Scientist: This site on a pentapeptide repeat-containing protein from Okeania sets a helix of mixed greasy and polar side chains beside an acidic loop. How does a nanobody satisfy both?

The target is: MRFVYSLTTTLLTVFWLTIPVFAQSKSNSMERIKTIQRLLSTYECQGCDLGEADLSEADLSEADLLGANLQKANLKGANLRGAILSGANLIEANLAGANLSGAIMHGTTMQKADLTDTNLSWADLYQAYMEKAKLNRANLSNANLNQAKLEQTDFCEATLPSGKKGDCSNDKK

The starting nanobody is: QVQLVETGGGLVQPGGSLRLSCTASGFTGRILLMTWYRQAPGKQRELVAVILTSDGATNYTDSVRGRFTISRDNTKNMVYLQMNSLKPEDTAVYYCNVNENDSWGQGTQVTVSS

Predicted starting complex, target first:
């Protein structure tokens, strides 16, 4: 079982983090390249670490991203049609304008993600965590939102699974 | 239909230099990654160099590290391979690729001889 849990630390040190952030960032560039090569050559990247990756406008249709880390990734305008994203971490990811039609997203974590103008038609969002996500103008026609966590989710002008437009009562920023 | 055109190969003496160029067209979506591969006679095609388009990060196979430099033109879909200190074992047909796609160009021959 793999999970990322936010630690409310008391202050006791997390000794395993002695590696400086800057040095860790440089050492990760080769891993980032290898991960993106794997993704693009096979379209199979279960559990991959793609955090903060710039995948904007990428063609990732039908990619298998089961359990992948995509936290804060840039997926603006990406084609994720039919992708498998169940259990993936998309917290704070930018998915604005992406195509997620038909994507399988069971239990996907998407808190604070930007899904503005996203095509989510026919997406399966069963048990997804979408608190504080922005779905302004998203297309959710025929999507499955059963058991999704939707507190403070912005559906302004979205097409809801019923076909009705989402309410814009959340005052705008 | 992705089309890849490699140029710049030739015959060169050991220690010499060549600069390869690749033009990509016919792809859909954004190019995230550009690569150079090579295939020597009787061997499998092997990775030589890779560059990410987002931040310019690069990686090289060990046998060319420090001698070859991959680069790209940010405003065009072109990728380059500067090859310095060439050795006879660098003799191969060189191929570029974008996004690890399944289509290949004809490649460009590099021959390093004494």
């Amino acid at each position: 079982m793999r999970f990322v849990y936010s630690l409310t630390t008391t202050l006791l040190t997390v000794f395993w983090l002695t590696i400086p952030v800057f040095a860790q960032s440089k050492s990760n560039s080769m891993e980032r390249i290898k991960t993106i090569q794997r993704l693009l050559s096979t379209y199979e990247c279960q559990g991959c670490d793609l955090g903060e990756a710039d995948l904007s406008e990428a063609d990732l249709s039908e990619a298998d991203l089961l359990g992948a880390n995509l936290q804060k990734a840039n997926l603006k305008g990406a084609n994720l049609r039919g992708a498998i994203l169940s259990g993936a971490n998309l917290i704070e990811a930018n998915l604005a304008g992406a195509n997620l039609s038909g994507a399988i997203m069971h239990g996907t974590t998407m808190q604070k993600a930007d899904l503005t103008d996203t095509n989510l038609s026919w997406a399966d969002l069963y048990q997804a965590y979408m608190e504080k996500a922005k779905l302004n103008r998203a297309n959710l026609s025929n999507a499955n939102l059963n058991q999704a966590k939707l507190e403070q989710t912005d559906f302004c002008e979205a097409t809801l699974p019923s076909g009705k437009k989402g309410d814009c009562s959340n005052d705008k920023k | 239909q992705v089309q890849l055109v490699e140029t710049g190969g030739g015959l060169v003496q050991p220690g010499g230099s060549l600069r390869l160029s690749c033009t990509a067209s016919g792809f859909t979506g954004r190019i995230l990654l550009m690569t150079w591969y090579r295939q020597a006679p009787g061997k499998q095609r092997e990775l030589v160099a890779v560059i990410l388009t987002s931040d310019g990060a690069t990686n090289y196979t060990d046998s060319v590290r420090g001698r070859f430099t991959i680069s790209r033109d940010n405003t065009k879909n072109m990728v380059y391979l500067q090859m310095n200190s060439l050795k006879p074992e660098d003799t191969a047909v060189y191929y570029c690729n974008v996004n690890e796609n399944d289509s290949w160009g004809q490649g460009t021959q590099v021959t390093v001889s004494s």

Colleague: Every structure and binding outcome here is computed, not measured. Numbering runs sequentially along each chain, without an antibody scheme. Each mutant is built from, and compared with, the best design so far, the incumbent.

Scientist: The binder's Glu100, in CDR3, hydrogen-bonds to target Gln37 and rests against Leu40 and Ser41. Judge the mutant with methionine in place of Glu100: does binding drop?

Colleague: No, predicted binding climbs, and this becomes the incumbent. Methionine lies against all three residues, though the hydrogen bond goes and binder Leu33 loses target Leu40. An uncharged, flexible chain probably suits this partly greasy patch better.

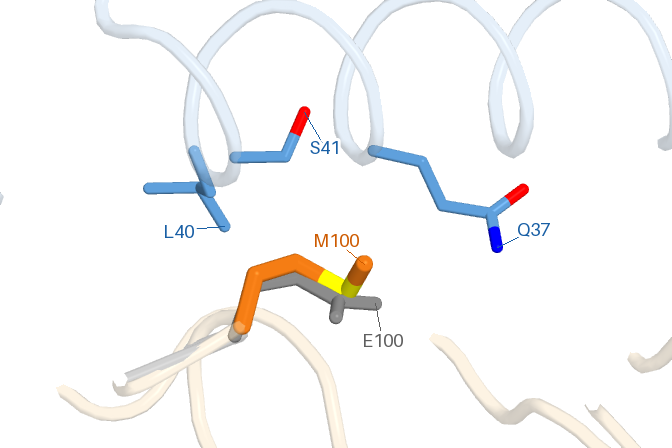
Methionine (orange) in place of Glu100 (gray), with target Gln37, Leu40 and Ser41 (blue). These views use one predicted model apiece and draw its polar contacts as dashes; a bond that most other predictions lack is treated as absent in the text.

Scientist: In CDR1, Leu32 touches target Leu40 and Ala58. Does serine in place of Leu32 reduce the binder's hold?

Colleague: Yes, the predicted hold is greatly reduced. No reliable bound arrangement emerges, so I can only infer that serine is too small and polar to bridge helix and loop.

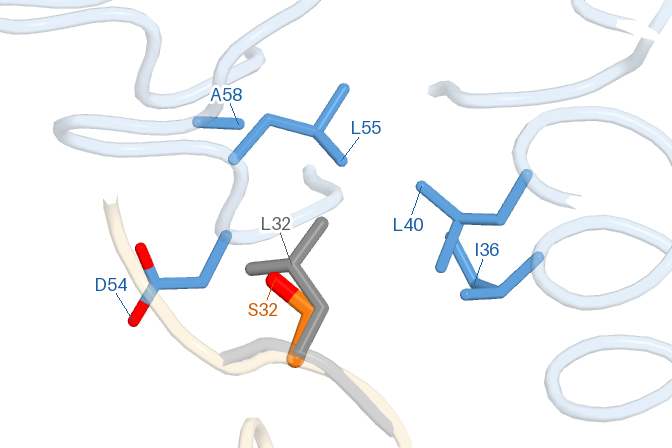
Serine in place of Leu32, overlaid on the incumbent's pose, with target Leu40, Leu55 and Ala58.

Scientist: Leu52, in CDR2, meets target Arg32, Ile33 and Ile36. Should a mutant with isoleucine in place of Leu52 bind worse?

Colleague: Yes, it is predicted to bind worse than the incumbent. Isoleucine keeps Arg32 and Ile33 but misses Ile36, although binder Leu33 regains target Leu40. Branching nearer the backbone may fit the helix less well.

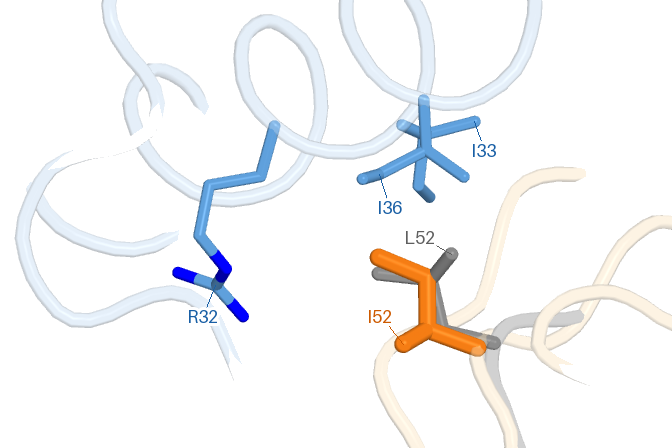
Isoleucine in place of Leu52, with target Arg32, Ile33 and Ile36.

Scientist: CDR2's Asn59 leans on target Met30. How does arginine in place of Asn59 change affinity?

Colleague: It lowers predicted affinity sharply. The complex cannot be modelled with confidence; perhaps a long, charged chain is hard to accommodate against this end of the helix.

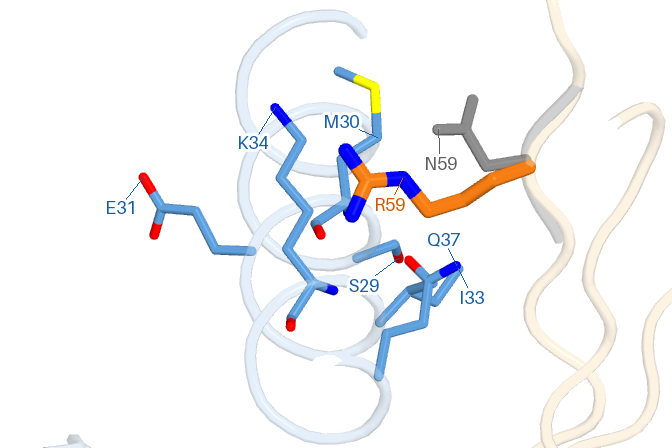
Arginine in place of Asn59, overlaid on the incumbent's pose, with target Met30, Ile33 and Lys34.

Scientist: Arg30, in CDR1, forms a salt bridge with target Asp54 and hydrogen-bonds to Ser56's side chain and backbone. It also lies against target Glu57, their backbones hydrogen-bonded. Would glutamine in place of Arg30 hurt the grip?

Colleague: Yes, the modelled grip weakens greatly. Glutamine merely rests against Glu57, with the salt bridge and hydrogen bonds gone. It apparently lacks the charge and reach to engage this acidic loop.

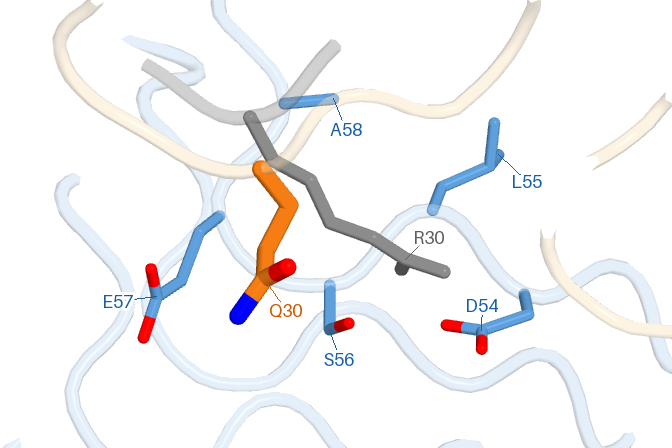
Glutamine in place of Arg30, with target Asp54, Ser56 and Glu57.

Scientist: The binder's Ser54, in CDR2, touches the target's Asp54. Judge phenylalanine in place of Ser54: does binding drop?

Colleague: Yes, computed binding drops. The ring still touches Asp54. Binder Arg30 gains a hydrogen bond to that residue's backbone and binder Ala57 reaches target Ile33, but binder Met100 loses target Gln37. The bulk may shift how the nanobody sits.

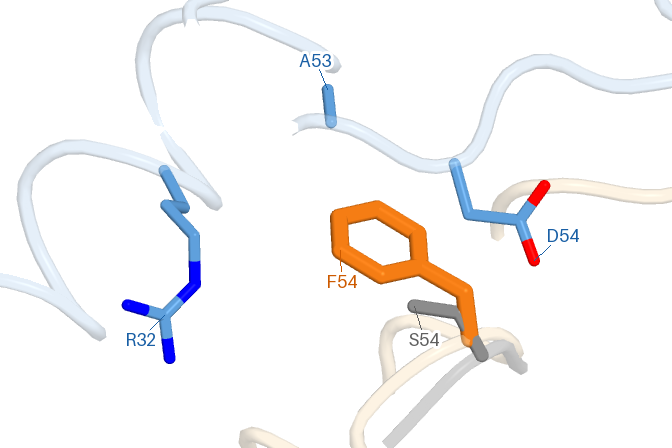
Phenylalanine in place of Ser54, with target Arg32, Ala53 and Asp54.

Scientist: Back to binder Arg30 and its bonds to target Asp54, Ser56 and Glu57. Does lysine in place of Arg30 reduce the hold?

Colleague: Yes, the expected hold is much reduced. Lysine keeps the salt bridge and the hydrogen bonds to Ser56's side chain and Glu57's backbone, but no longer bonds to Ser56's backbone or nestles against Glu57. Charge alone seems insufficient; arginine's broad, flat tip offers more hydrogen-bond donors.

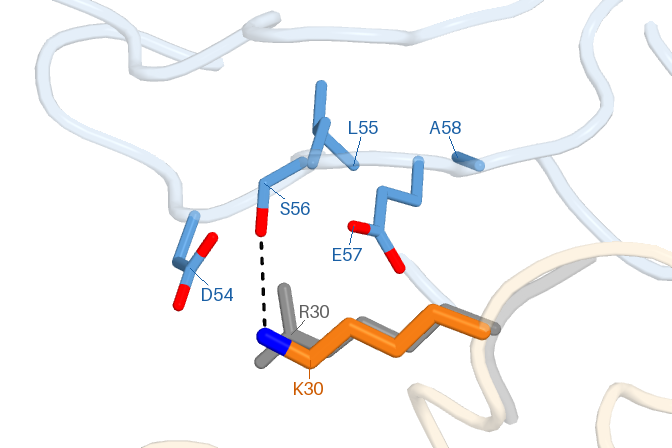
Lysine in place of Arg30, with target Asp54, Ser56 and Glu57.

Scientist: Binder Leu52 spans target Arg32, Ile33 and Ile36. Should valine in place of Leu52 bind worse than the incumbent?

Colleague: Yes, far worse, by prediction. Valine touches both isoleucines but loses Arg32. Like isoleucine, it covers only part of the patch, suggesting that leucine's shape matters beyond its greasiness.

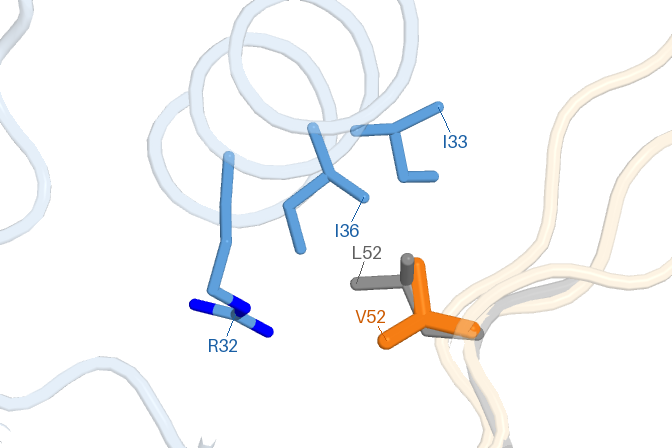
Valine in place of Leu52, with target Arg32, Ile33 and Ile36.

Scientist: Asp55, in CDR2, makes a salt bridge with target Arg32. How does glutamate in place of Asp55 change affinity?

Colleague: It lowers computed affinity. The salt bridge survives, so the contacts don't explain the loss. A longer chain might cost more to hold in position.

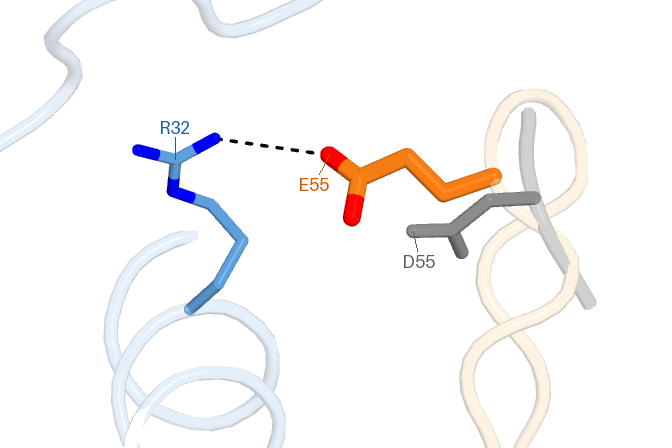
Glutamate in place of Asp55, with target Arg32.

Scientist: CDR3's Asn99 sits against target Leu40. Would tryptophan in place of Asn99 hurt the grip?

Colleague: Yes, it is predicted to weaken binding severely. There is no trustworthy placement to read contacts from, but the large ring system may simply not fit.

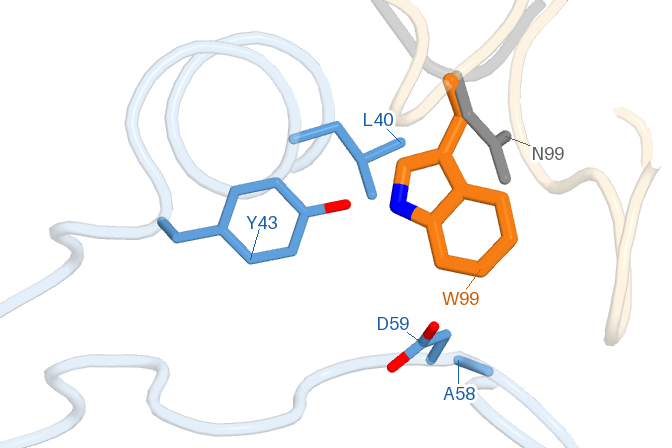
Tryptophan in place of Asn99, overlaid on the incumbent's pose, with target Leu40, Tyr43, Ala58 and Asp59.

Scientist: In the incumbent, CDR1's Leu33 contacts target Ile36 and Gln37. Judge threonine in place of Leu33: does binding drop?

Colleague: Yes, predicted binding drops steeply, and the nanobody's position becomes uncertain. Shorter, more polar threonine probably cannot cover the helix as leucine does.

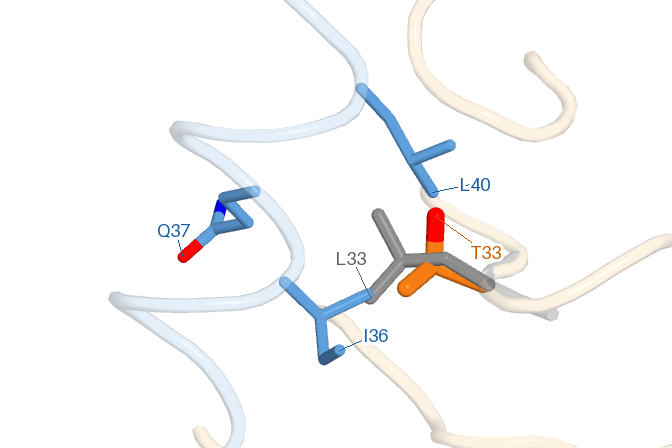
Threonine in place of Leu33, overlaid on the incumbent's pose, with target Ile36, Gln37 and Leu40.

Scientist: Val50, in CDR2, touches target Ile33. Does glutamine in place of Val50 reduce the hold?

Colleague: No, the modelled hold becomes firmer, and this swap joins Met100 in the incumbent. Glutamine keeps Ile33 and adds a hydrogen bond to target Gln37, which plausibly outweighs binder Leu33 losing touch with target Ile36.

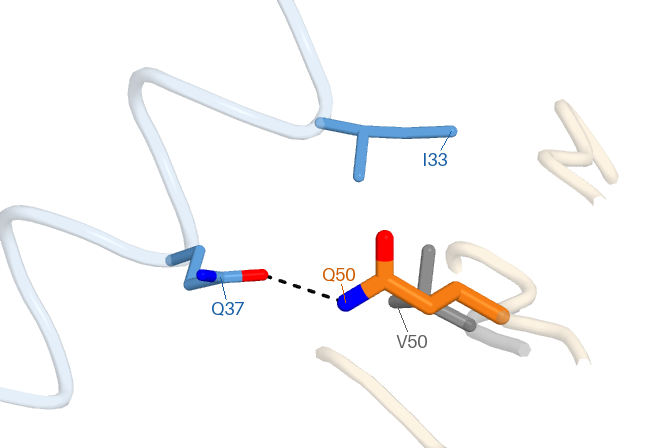
Glutamine in place of Val50, with target Ile33 and Gln37.

Scientist: Take binder Asn99 again, resting on target Leu40. Should phenylalanine in place of Asn99 bind worse?

Colleague: Yes, it is expected to bind worse than the new incumbent. The ring touches target Gln37 and Leu40, but binder Met100 loses both, and binder Thr28 loses its hydrogen bond to target Asp59. The ring seems to compete with its neighbour for room.

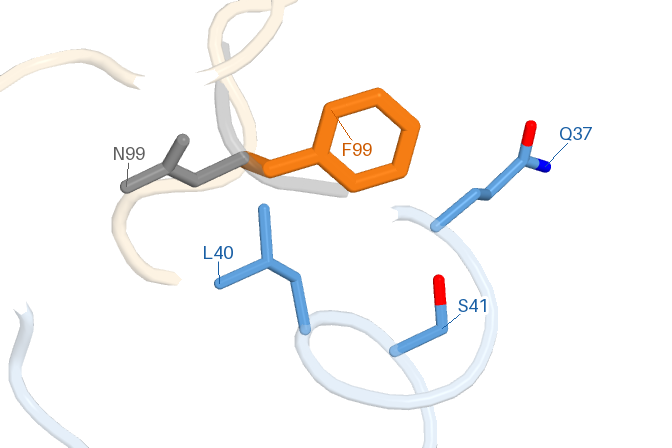
Phenylalanine in place of Asn99, with target Gln37, Leu40 and Ser41.

Scientist: Binder Ser54 still meets target Asp54. How does alanine in place of Ser54 change affinity?

Colleague: It leaves predicted affinity about the same, so the incumbent keeps serine. Alanine makes the same contact. Set beside the phenylalanine mutant, this suggests that small size matters more than the hydroxyl.

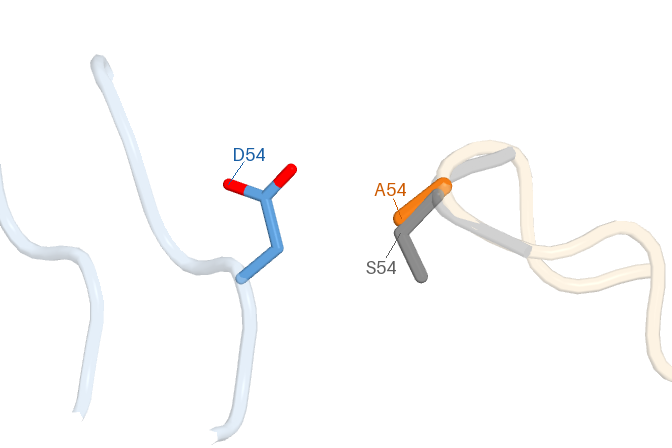
Alanine in place of Ser54, with target Asp54.

Scientist: Binder Leu32 lies against target Leu40 and Ala58. Would phenylalanine in place of Leu32 hurt the grip?

Colleague: Yes, the computed grip is far weaker. The ring keeps Ala58 but trades Leu40 for target Leu55. Binder Thr28 loses its hydrogen bond to target Asp59, binder Arg30 its backbone bond to target Glu57, and binder Ser54 its contact with target Asp54. Where serine seems too small, phenylalanine seems bulky enough to unsettle its neighbours.

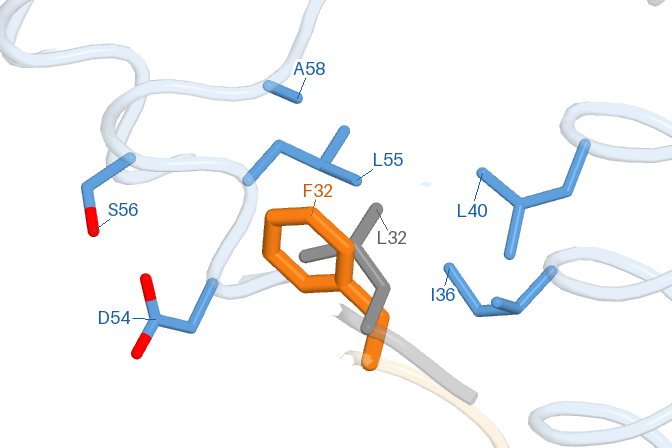
Phenylalanine in place of Leu32, with target Leu40, Leu55 and Ala58.

Scientist: Which design comes out best overall?

Colleague: The one with methionine in place of Glu100 and glutamine in place of Val50. It is predicted to bind better than the starting nanobody, and its interface is modelled with confidence.

Its sequence is: QVQLVETGGGLVQPGGSLRLSCTASGFTGRILLMTWYRQAPGKQRELVAQILTSDGATNYTDSVRGRFTISRDNTKNMVYLQMNSLKPEDTAVYYCNVNMNDSWGQGTQVTVSS

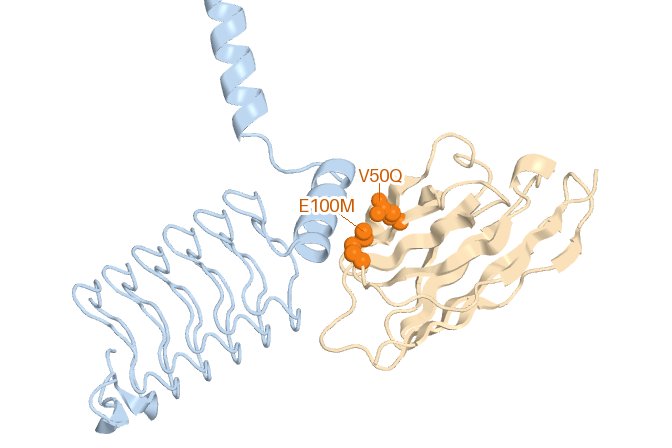
The whole final complex, with the target pale blue, the binder pale orange and the side chains that differ from the start as orange spheres.

Scientist: So what does this target want from a binder?

Colleague: At the acidic loop, the predictions favor arginine at binder position 30, combining a salt bridge with several hydrogen bonds. Along the helix they favor binder leucines at 33 and 52, with another at 32 spanning helix and loop, and a short aspartate at 55 facing target Arg32.

The predicted gains both lie around target Gln37: a flexible, nonpolar methionine at binder position 100, and a glutamine at 50 that adds a hydrogen bond while keeping its greasy contact.

The predictions also favor keeping binder position 54 small, and asparagine over aromatic rings at 99 or arginine at 59. They argue against shrinking, enlarging or rebranching the leucines in the ways tried, and against assuming that a similar side chain will do: lysine at 30, isoleucine at 52 and glutamate at 55 all preserve the general chemistry, yet all lower predicted binding.